User: The target is an LLM class flavin-dependent oxidoreductase from a Candidatus Rokubacteria bacterium.

Target sequence: MKLGICVPHYGRPIEVDRVLSVVRRAEARGLDSVWVTDHVVVPRDVGVIYRDHMLDPLAVLPWLAGVTERITLGTSVVVLPYRSPLPVAKLLASVDVLSGGRLIVGAAVGWLEGEFAALGIPFRERGSRTDEALELIRAVWTSEYPEVRTARHRVDRQPGPPAATGARGGGRPPRAPRRA

Starting minibinder: MFDDDREVVVRVEVYVDDDDDPDTYSLILTAPKDATDEEIKREVAKALSLVLDEPESHIRFRDIERVR

Advisor: All structures and effects described here are computed predictions, with no binding measurements behind them.

User: What do the binder mutations S26D, P32V and D53Q do? Ser26 pairs its backbone with the target's Cys6 and packs against it, while Pro32 and Asp53 graze the target's Met1 and Arg25, respectively.

Advisor: Predicted affinity decreases. Asp26 keeps the backbone bond but loses the packing, Val32 has no steady contact, and Gln53 hydrogen-bonds to the target's Arg25. A charge at the strand pairing may be costly, but any of the three could be responsible.

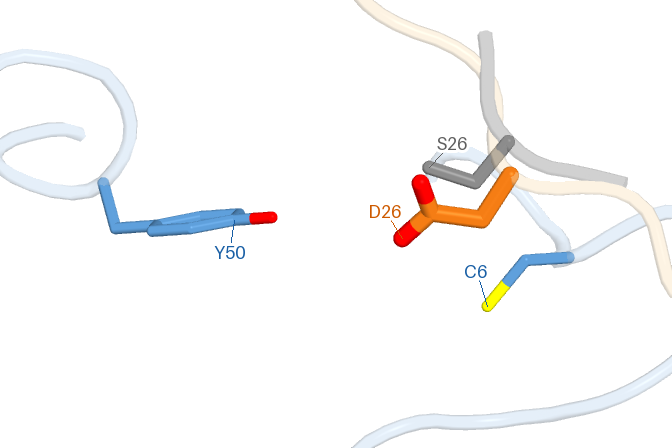
S26D near the target's Cys6 and Tyr50, with the old side chain gray, the new one orange and target residues blue. The close-ups each come from a single predicted structure, whose polar contacts are dashed; some don't hold up in repeat predictions, and the text doesn't count them.

User: How about L52Y with E65R? Leu52, on the binder's helix, brushes the target's Val22 and Arg25; Glu65 has no steady contact.

Advisor: This mutant is predicted to bind worse. Tyr52 packs against the target's Ile5, Pro8 and Val22, and new salt bridges appear elsewhere, but the binder's Val51 leaves the target's Arg25. Arg65 stays out of contact. The ring may crowd the helix, though the contacts give no clear explanation.

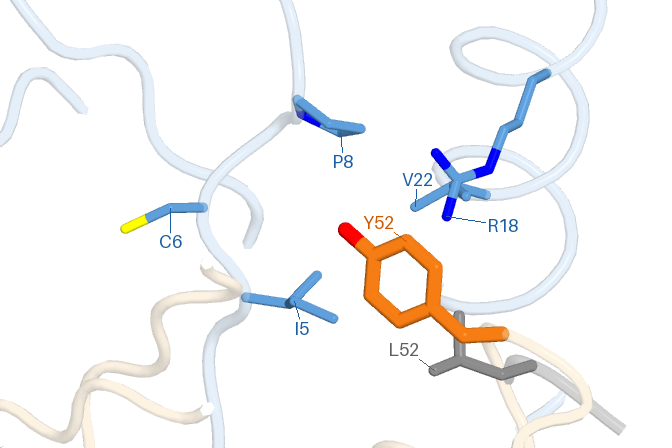
L52Y with the target's Ile5, Cys6, Pro8, Arg18 and Val22.

User: And E43K with L50M? Both sit on the helix, Glu43 against the target's Met1 and Leu50 against its Arg29.

Advisor: Predicted affinity is essentially unchanged. Lys43 and Met50 keep the same partners, probably because these contacts need only a stretch of hydrocarbon, which both provide.

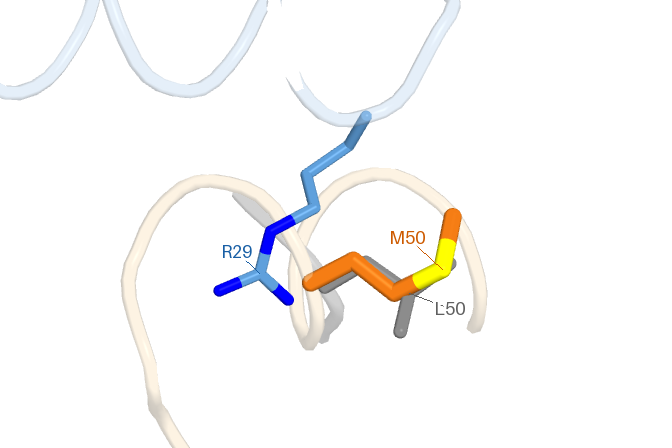
L50M beside the target's Arg29.

User: What about D21E, L50I and D53Y? The binder's loop residue Asp21 forms a salt bridge with the target's Arg51, Leu50 rests on its Arg29, and Asp53 grazes its Arg25.

Advisor: The predicted effect is strongly negative. Ile50 and Tyr53 pack against those same arginines, but Glu21 loses the salt bridge despite keeping the charge. Side-chain length may matter there, although the mutant also removes an acid near the target's Arg25.

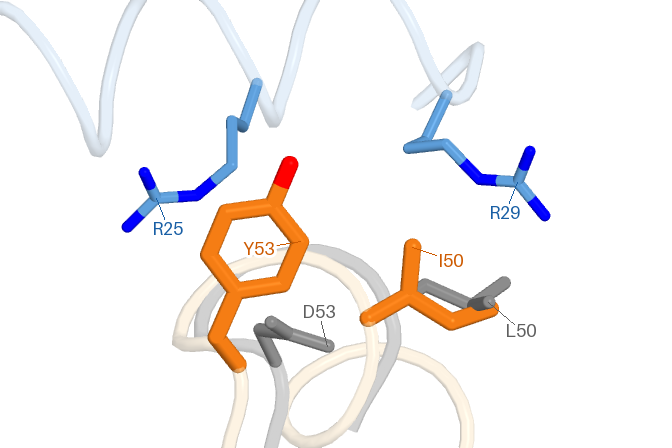
L50I and D53Y with the target's Arg25 and Arg29.

User: Suppose V44K and L48Y accompany D53Y. Val44 and Leu48, on the helix, lightly touch the target's Leu3 and Ile5, respectively, and Asp53 is near its Arg25.

Advisor: The mutant scores far below the baseline, and the prediction cannot place it reliably on the target. Val44 and Leu48 may belong to the binder's own core, where a charge or a bulky polar ring would be disruptive.

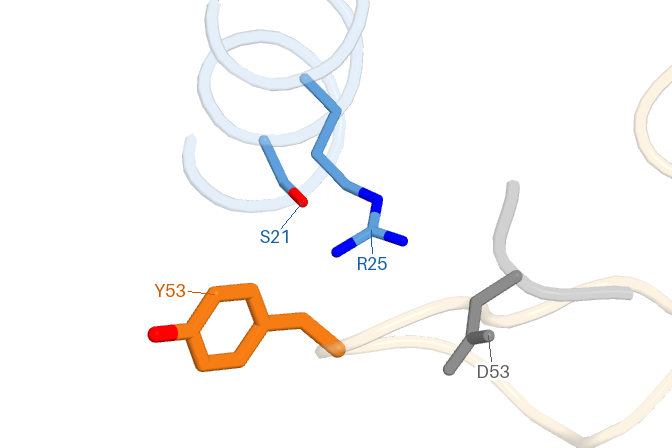
D53Y near the target's Ser21 and Arg25, with the mutant laid onto the baseline's pose.

User: What happens with S26G and E65Q? Ser26 has its backbone bond and packing with the target's Cys6, and Glu65 has no lasting partner.

Advisor: It scores level with the baseline. Gly26 keeps the backbone bond without the packing, and Gln65 remains out of contact. The serine side chain therefore seems dispensable, so lost packing alone is unlikely to explain the S26D mutant.

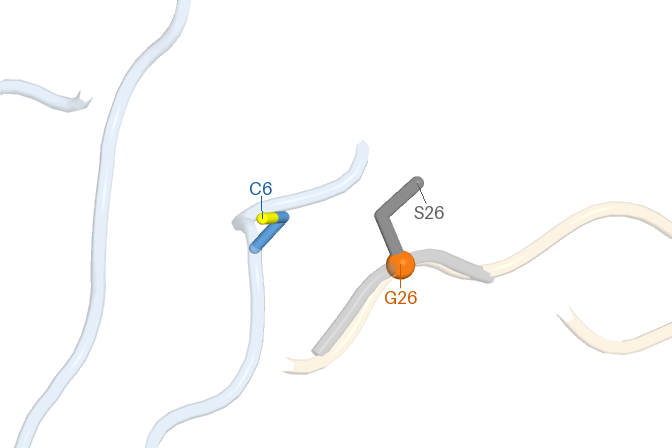
S26G beside the target's Cys6.

User: And I28S with L48K? Ile28 pairs its backbone with the target's Gly4 and packs on its Cys6 and Trp35; Leu48 skims its Ile5.

Advisor: Predicted affinity decreases sharply, and no reliable binding arrangement emerges. Serine would leave a hydrophobic patch on the target uncovered, while lysine would put a charge in nonpolar surroundings. Either could be enough.

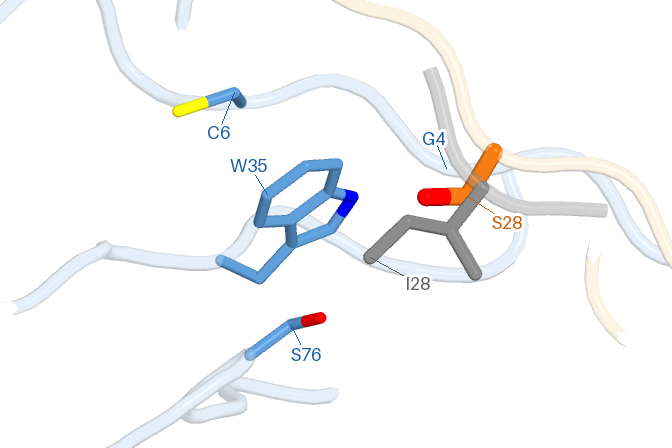
I28S with the target's Gly4, Cys6, Trp35 and Ser76.

User: How do S26N, L48V and V51E fare? Ser26 lies on the target's Cys6, Leu48 just reaches its Ile5, and Val51 nestles among its Val22, Arg25, Ala26 and Leu31.

Advisor: This is expected to be a much weaker binder, with no dependable pose. Burying a glutamate in Val51's largely hydrophobic pocket is a plausible cause, though the other mutations may contribute.

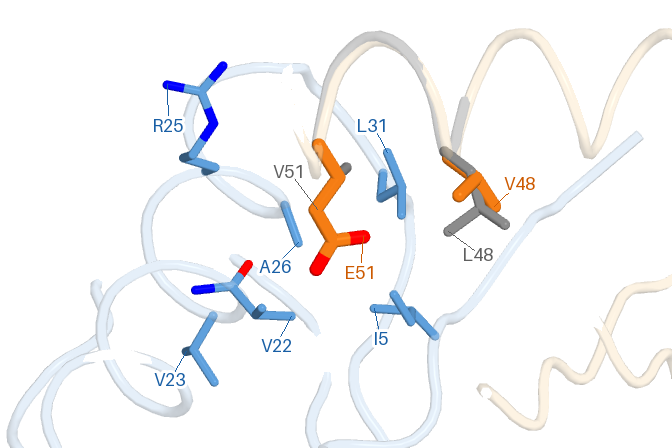
V51E and L48V, laid onto the baseline's pose, with the target's Ile5, Val22, Val23, Arg25, Ala26 and Leu31.

User: What of F2Y, Y25R and E43K? Phe2 has no steady contact, Tyr25 hydrogen-bonds to the target's Arg18, and Glu43 packs on its Met1.

Advisor: The mutant is predicted to bind far worse. The binder's Arg25 now sits near the target's Arg18, and its Ile28 slips off the target's Cys6. Tyr2 grazes the target's Arg175, and Lys43 keeps its packing. Since E43K was tolerated earlier, replacing a hydrogen bond with repulsion is the likeliest cause.

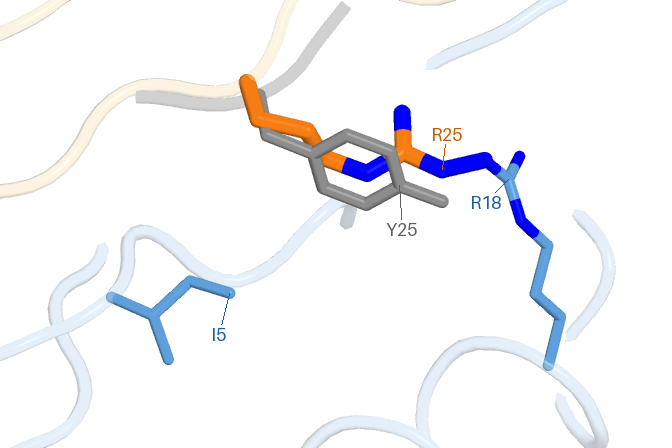
Y25R with the target's Ile5 and Arg18.

User: Consider I28L, E43R and A47Y. Ile28 covers the target's Cys6 and Trp35, Glu43 its Met1, and the helix residue Ala47 its Leu3.

Advisor: The predicted effect is negative. Leu28 keeps its backbone bond and the target's Trp35 but loses Cys6. Arg43 stays on the target's Met1, and Tyr47 reaches its Leu3 and Leu31, while the binder's Ala31 comes away from Met1. Isoleucine's shape may suit the strand better, or the tyrosine may shift the fit.

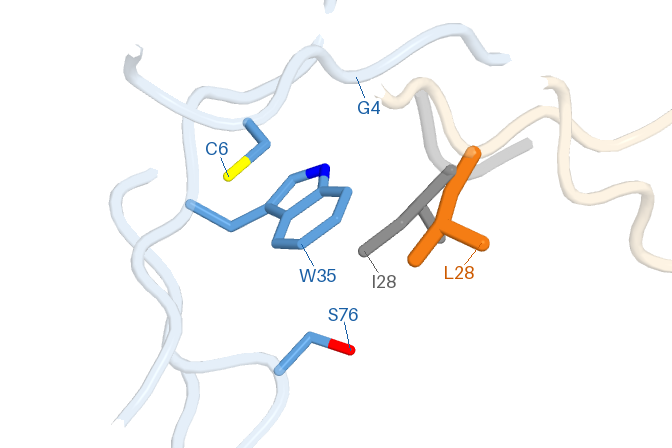
I28L with the target's Gly4, Cys6, Trp35 and Ser76.

User: What about F2L with L29E? Phe2 lacks a steady partner, and Leu29, on the pairing strand, packs against the target's Met1 and Leu3.

Advisor: It scores below the baseline. Leu2 has no partner either. Glu29 touches the same target residues as before, but the binder's Ile28 loses the target's Cys6. A carboxylate probably pays a price for shedding water between nonpolar side chains.

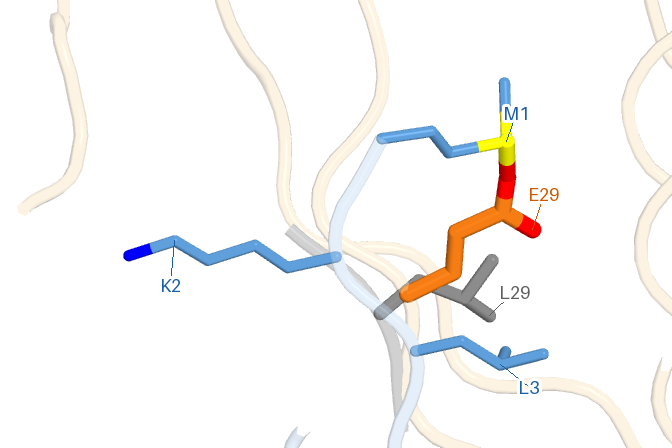
L29E with the target's Met1, Lys2 and Leu3.

User: And E43L with E65D? Glu43 leans on the target's Met1, while Glu65 has no steady contact.

Advisor: The prediction shows no real change. Leu43 packs on the target's Met1 too, and Asp65 stays clear. Position 43 seems to accept acidic, basic and nonpolar side chains alike.

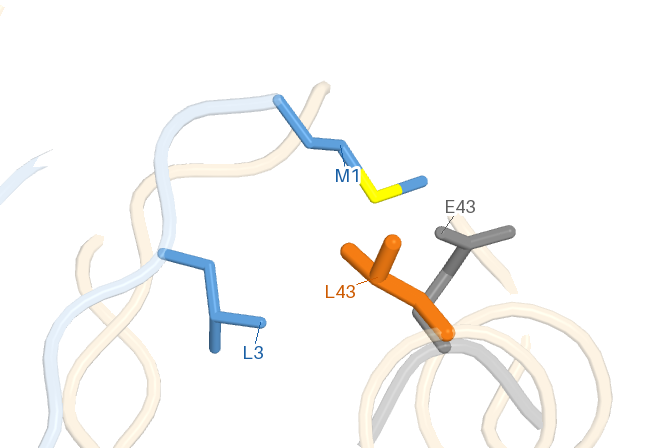
E43L with the target's Met1 and Leu3.

User: What do L27R, P32S and E65Y do? Leu27 packs on the target's Ile5, Pro32 brushes its Met1, and Glu65 has no regular partner.

Advisor: Predicted affinity decreases greatly, and the binder's placement becomes uncertain. Arginine would bring a charge into the hydrophobic side of the paired strands, making it the main suspect, although losing the proline could also matter.

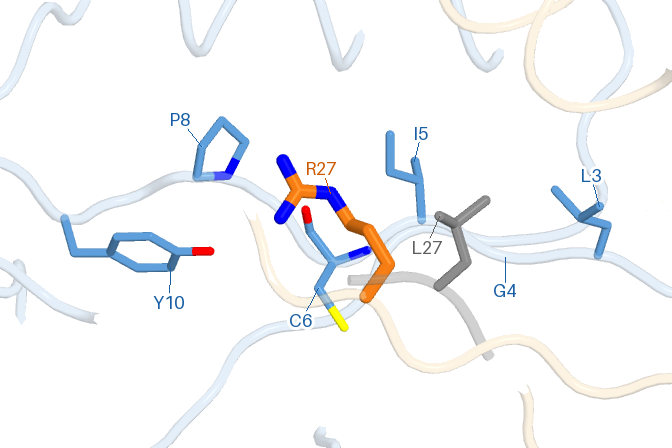
L27R, laid onto the baseline's pose, with the target's Leu3, Gly4, Ile5, Cys6, Pro8 and Tyr10.

User: How about M1S with T30I? The binder's Met1 has no steady contact, and Thr30 pairs its backbone with the target's Lys2.

Advisor: This mutant is predicted to bind better and becomes the baseline. Ile30 keeps the backbone bond and adds packing on the target's Lys2, which Ser1 only grazes. Isoleucine suits a strand and can cover lysine's hydrocarbon stem, a likely source of the gain, though neither mutation appears alone.

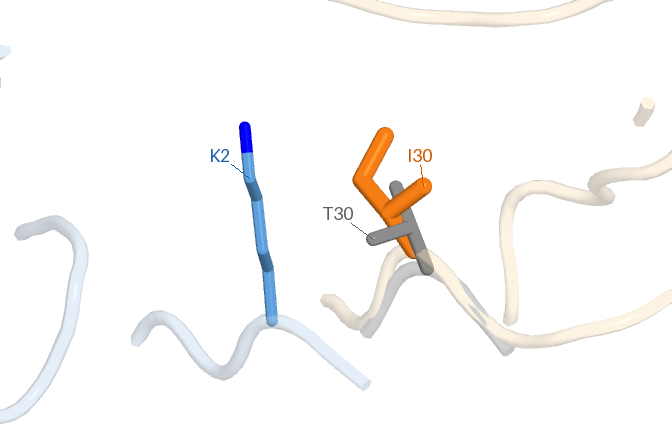
T30I beside the target's Lys2.

User: On that baseline, what about D21R and L48F? Asp21 has its salt bridge with the target's Arg51, and Leu48 lightly touches its Ile5.

Advisor: The result is expected to be a far weaker binder. Arg21 puts a like charge beside the target's Arg51. Phe48 packs on the target's Ile5, but the binder's Val51 loses the target's Arg25. Both repulsion and crowding of the helix are plausible.

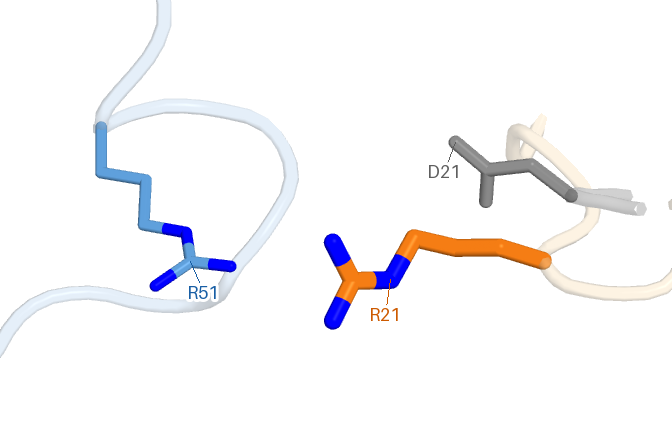
D21R beside the target's Arg51.

User: And F2Y, L29M and E43I? In this baseline, Phe2 skims the target's Arg178, Leu29 packs on its Leu3, and Glu43 on its Met1.

Advisor: The predicted effect is neutral, so the baseline stays. Met29 touches the target's Met1 and Leu3, Ile43 keeps Met1, and Tyr2 has no steady contact. Elsewhere the binder gains a salt bridge to the target's Arg25 but loses one to Arg18, along with packing on Cys6. Methionine probably works where glutamate seemed not to because it remains nonpolar.

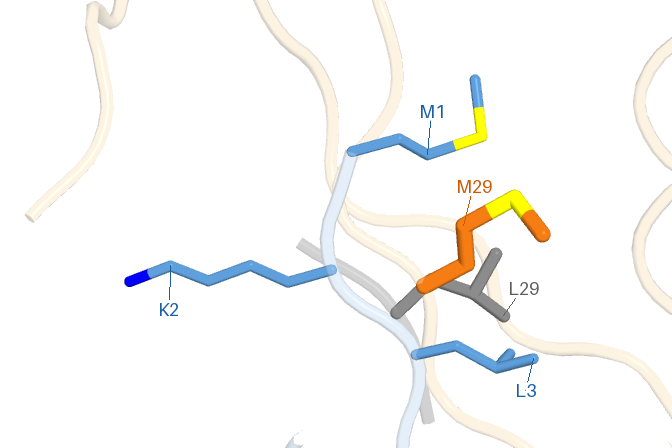
L29M with the target's Met1, Lys2 and Leu3.

User: What about Y15L, A47R and D53E? Tyr15 has no steady contact, Ala47 now only brushes the target's Leu3 and Leu31, and Asp53 grazes its Arg25.

Advisor: Predicted affinity increases, making this the new baseline. Arg47 packs on the target's Leu3, hydrogen-bonds to the backbone of its Met1 and Gly30, and forms a salt bridge with its Asp32. Glu53 packs against the target's Arg25 and forms a salt bridge with it; Leu15 stays out of contact. The binder's Leu27 shifts from the target's Ile5 to Leu3, and its Val51 from Val22 to Arg29. The longer side chains probably help by reaching opposite charges, but their shares cannot be separated.

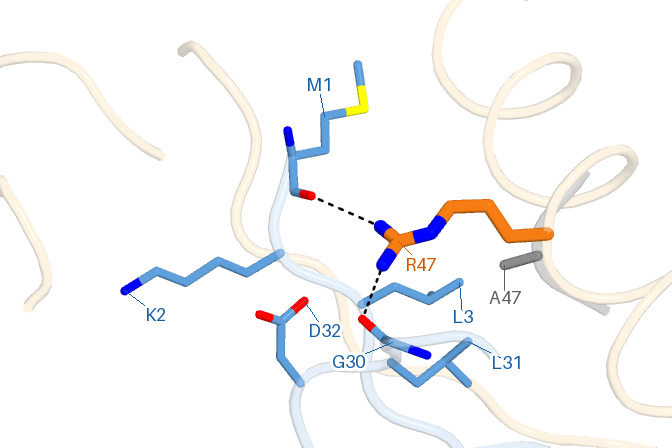
A47R with the target's Met1, Lys2, Leu3, Gly30, Leu31 and Asp32.

User: Which design is best overall?

Advisor: The one carrying M1S, Y15L, T30I, A47R and D53E. It is predicted to bind far better than the start, with a confidently modelled interface.

Final sequence: SFDDDREVVVRVEVLVDDDDDPDTYSLILIAPKDATDEEIKREVAKRLSLVLEEPESHIRFRDIERVR

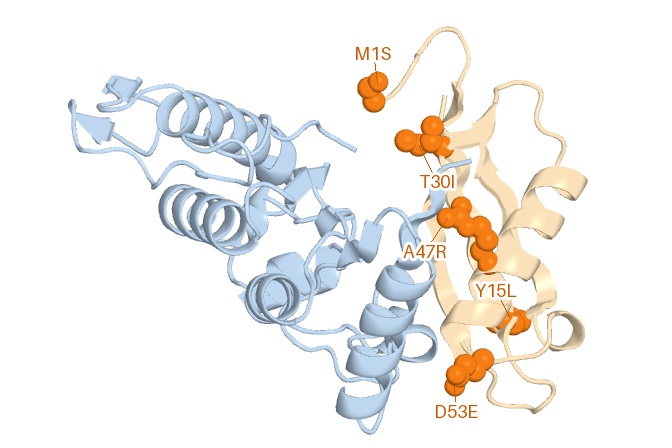
The final complex, with the target pale blue, the binder pale orange and side chains that differ from the start as orange spheres.

User: What does this target want from a binder?

Advisor: The predictions favor a strand whose positions 26, 28 and 30 pair with the target's backbone at Cys6, Gly4 and Lys2. Along it, they favor a small residue at 26, isoleucine at 28 and 30, and nonpolar side chains at 27 and 29. On the binder's helix, Val51 fills a mostly hydrophobic pocket, position 50 takes leucine or methionine, and 43 is permissive.

Around this center, the predictions favor complementary polar groups: binder Asp21 and Asp23 facing the target's Arg51 and Arg18, Tyr25 bonding to Arg18, Glu53 meeting the target's Arg25, and Arg47 reaching its Asp32.

They disfavor positive charges at binder positions 21 and 25, charged or small polar residues at 27 to 29 and 51, and tyrosine at 52 or 53. Leu48 is best kept, since every mutant replacing it scores far below its baseline. As the mutations always come in groups, these preferences remain inferences.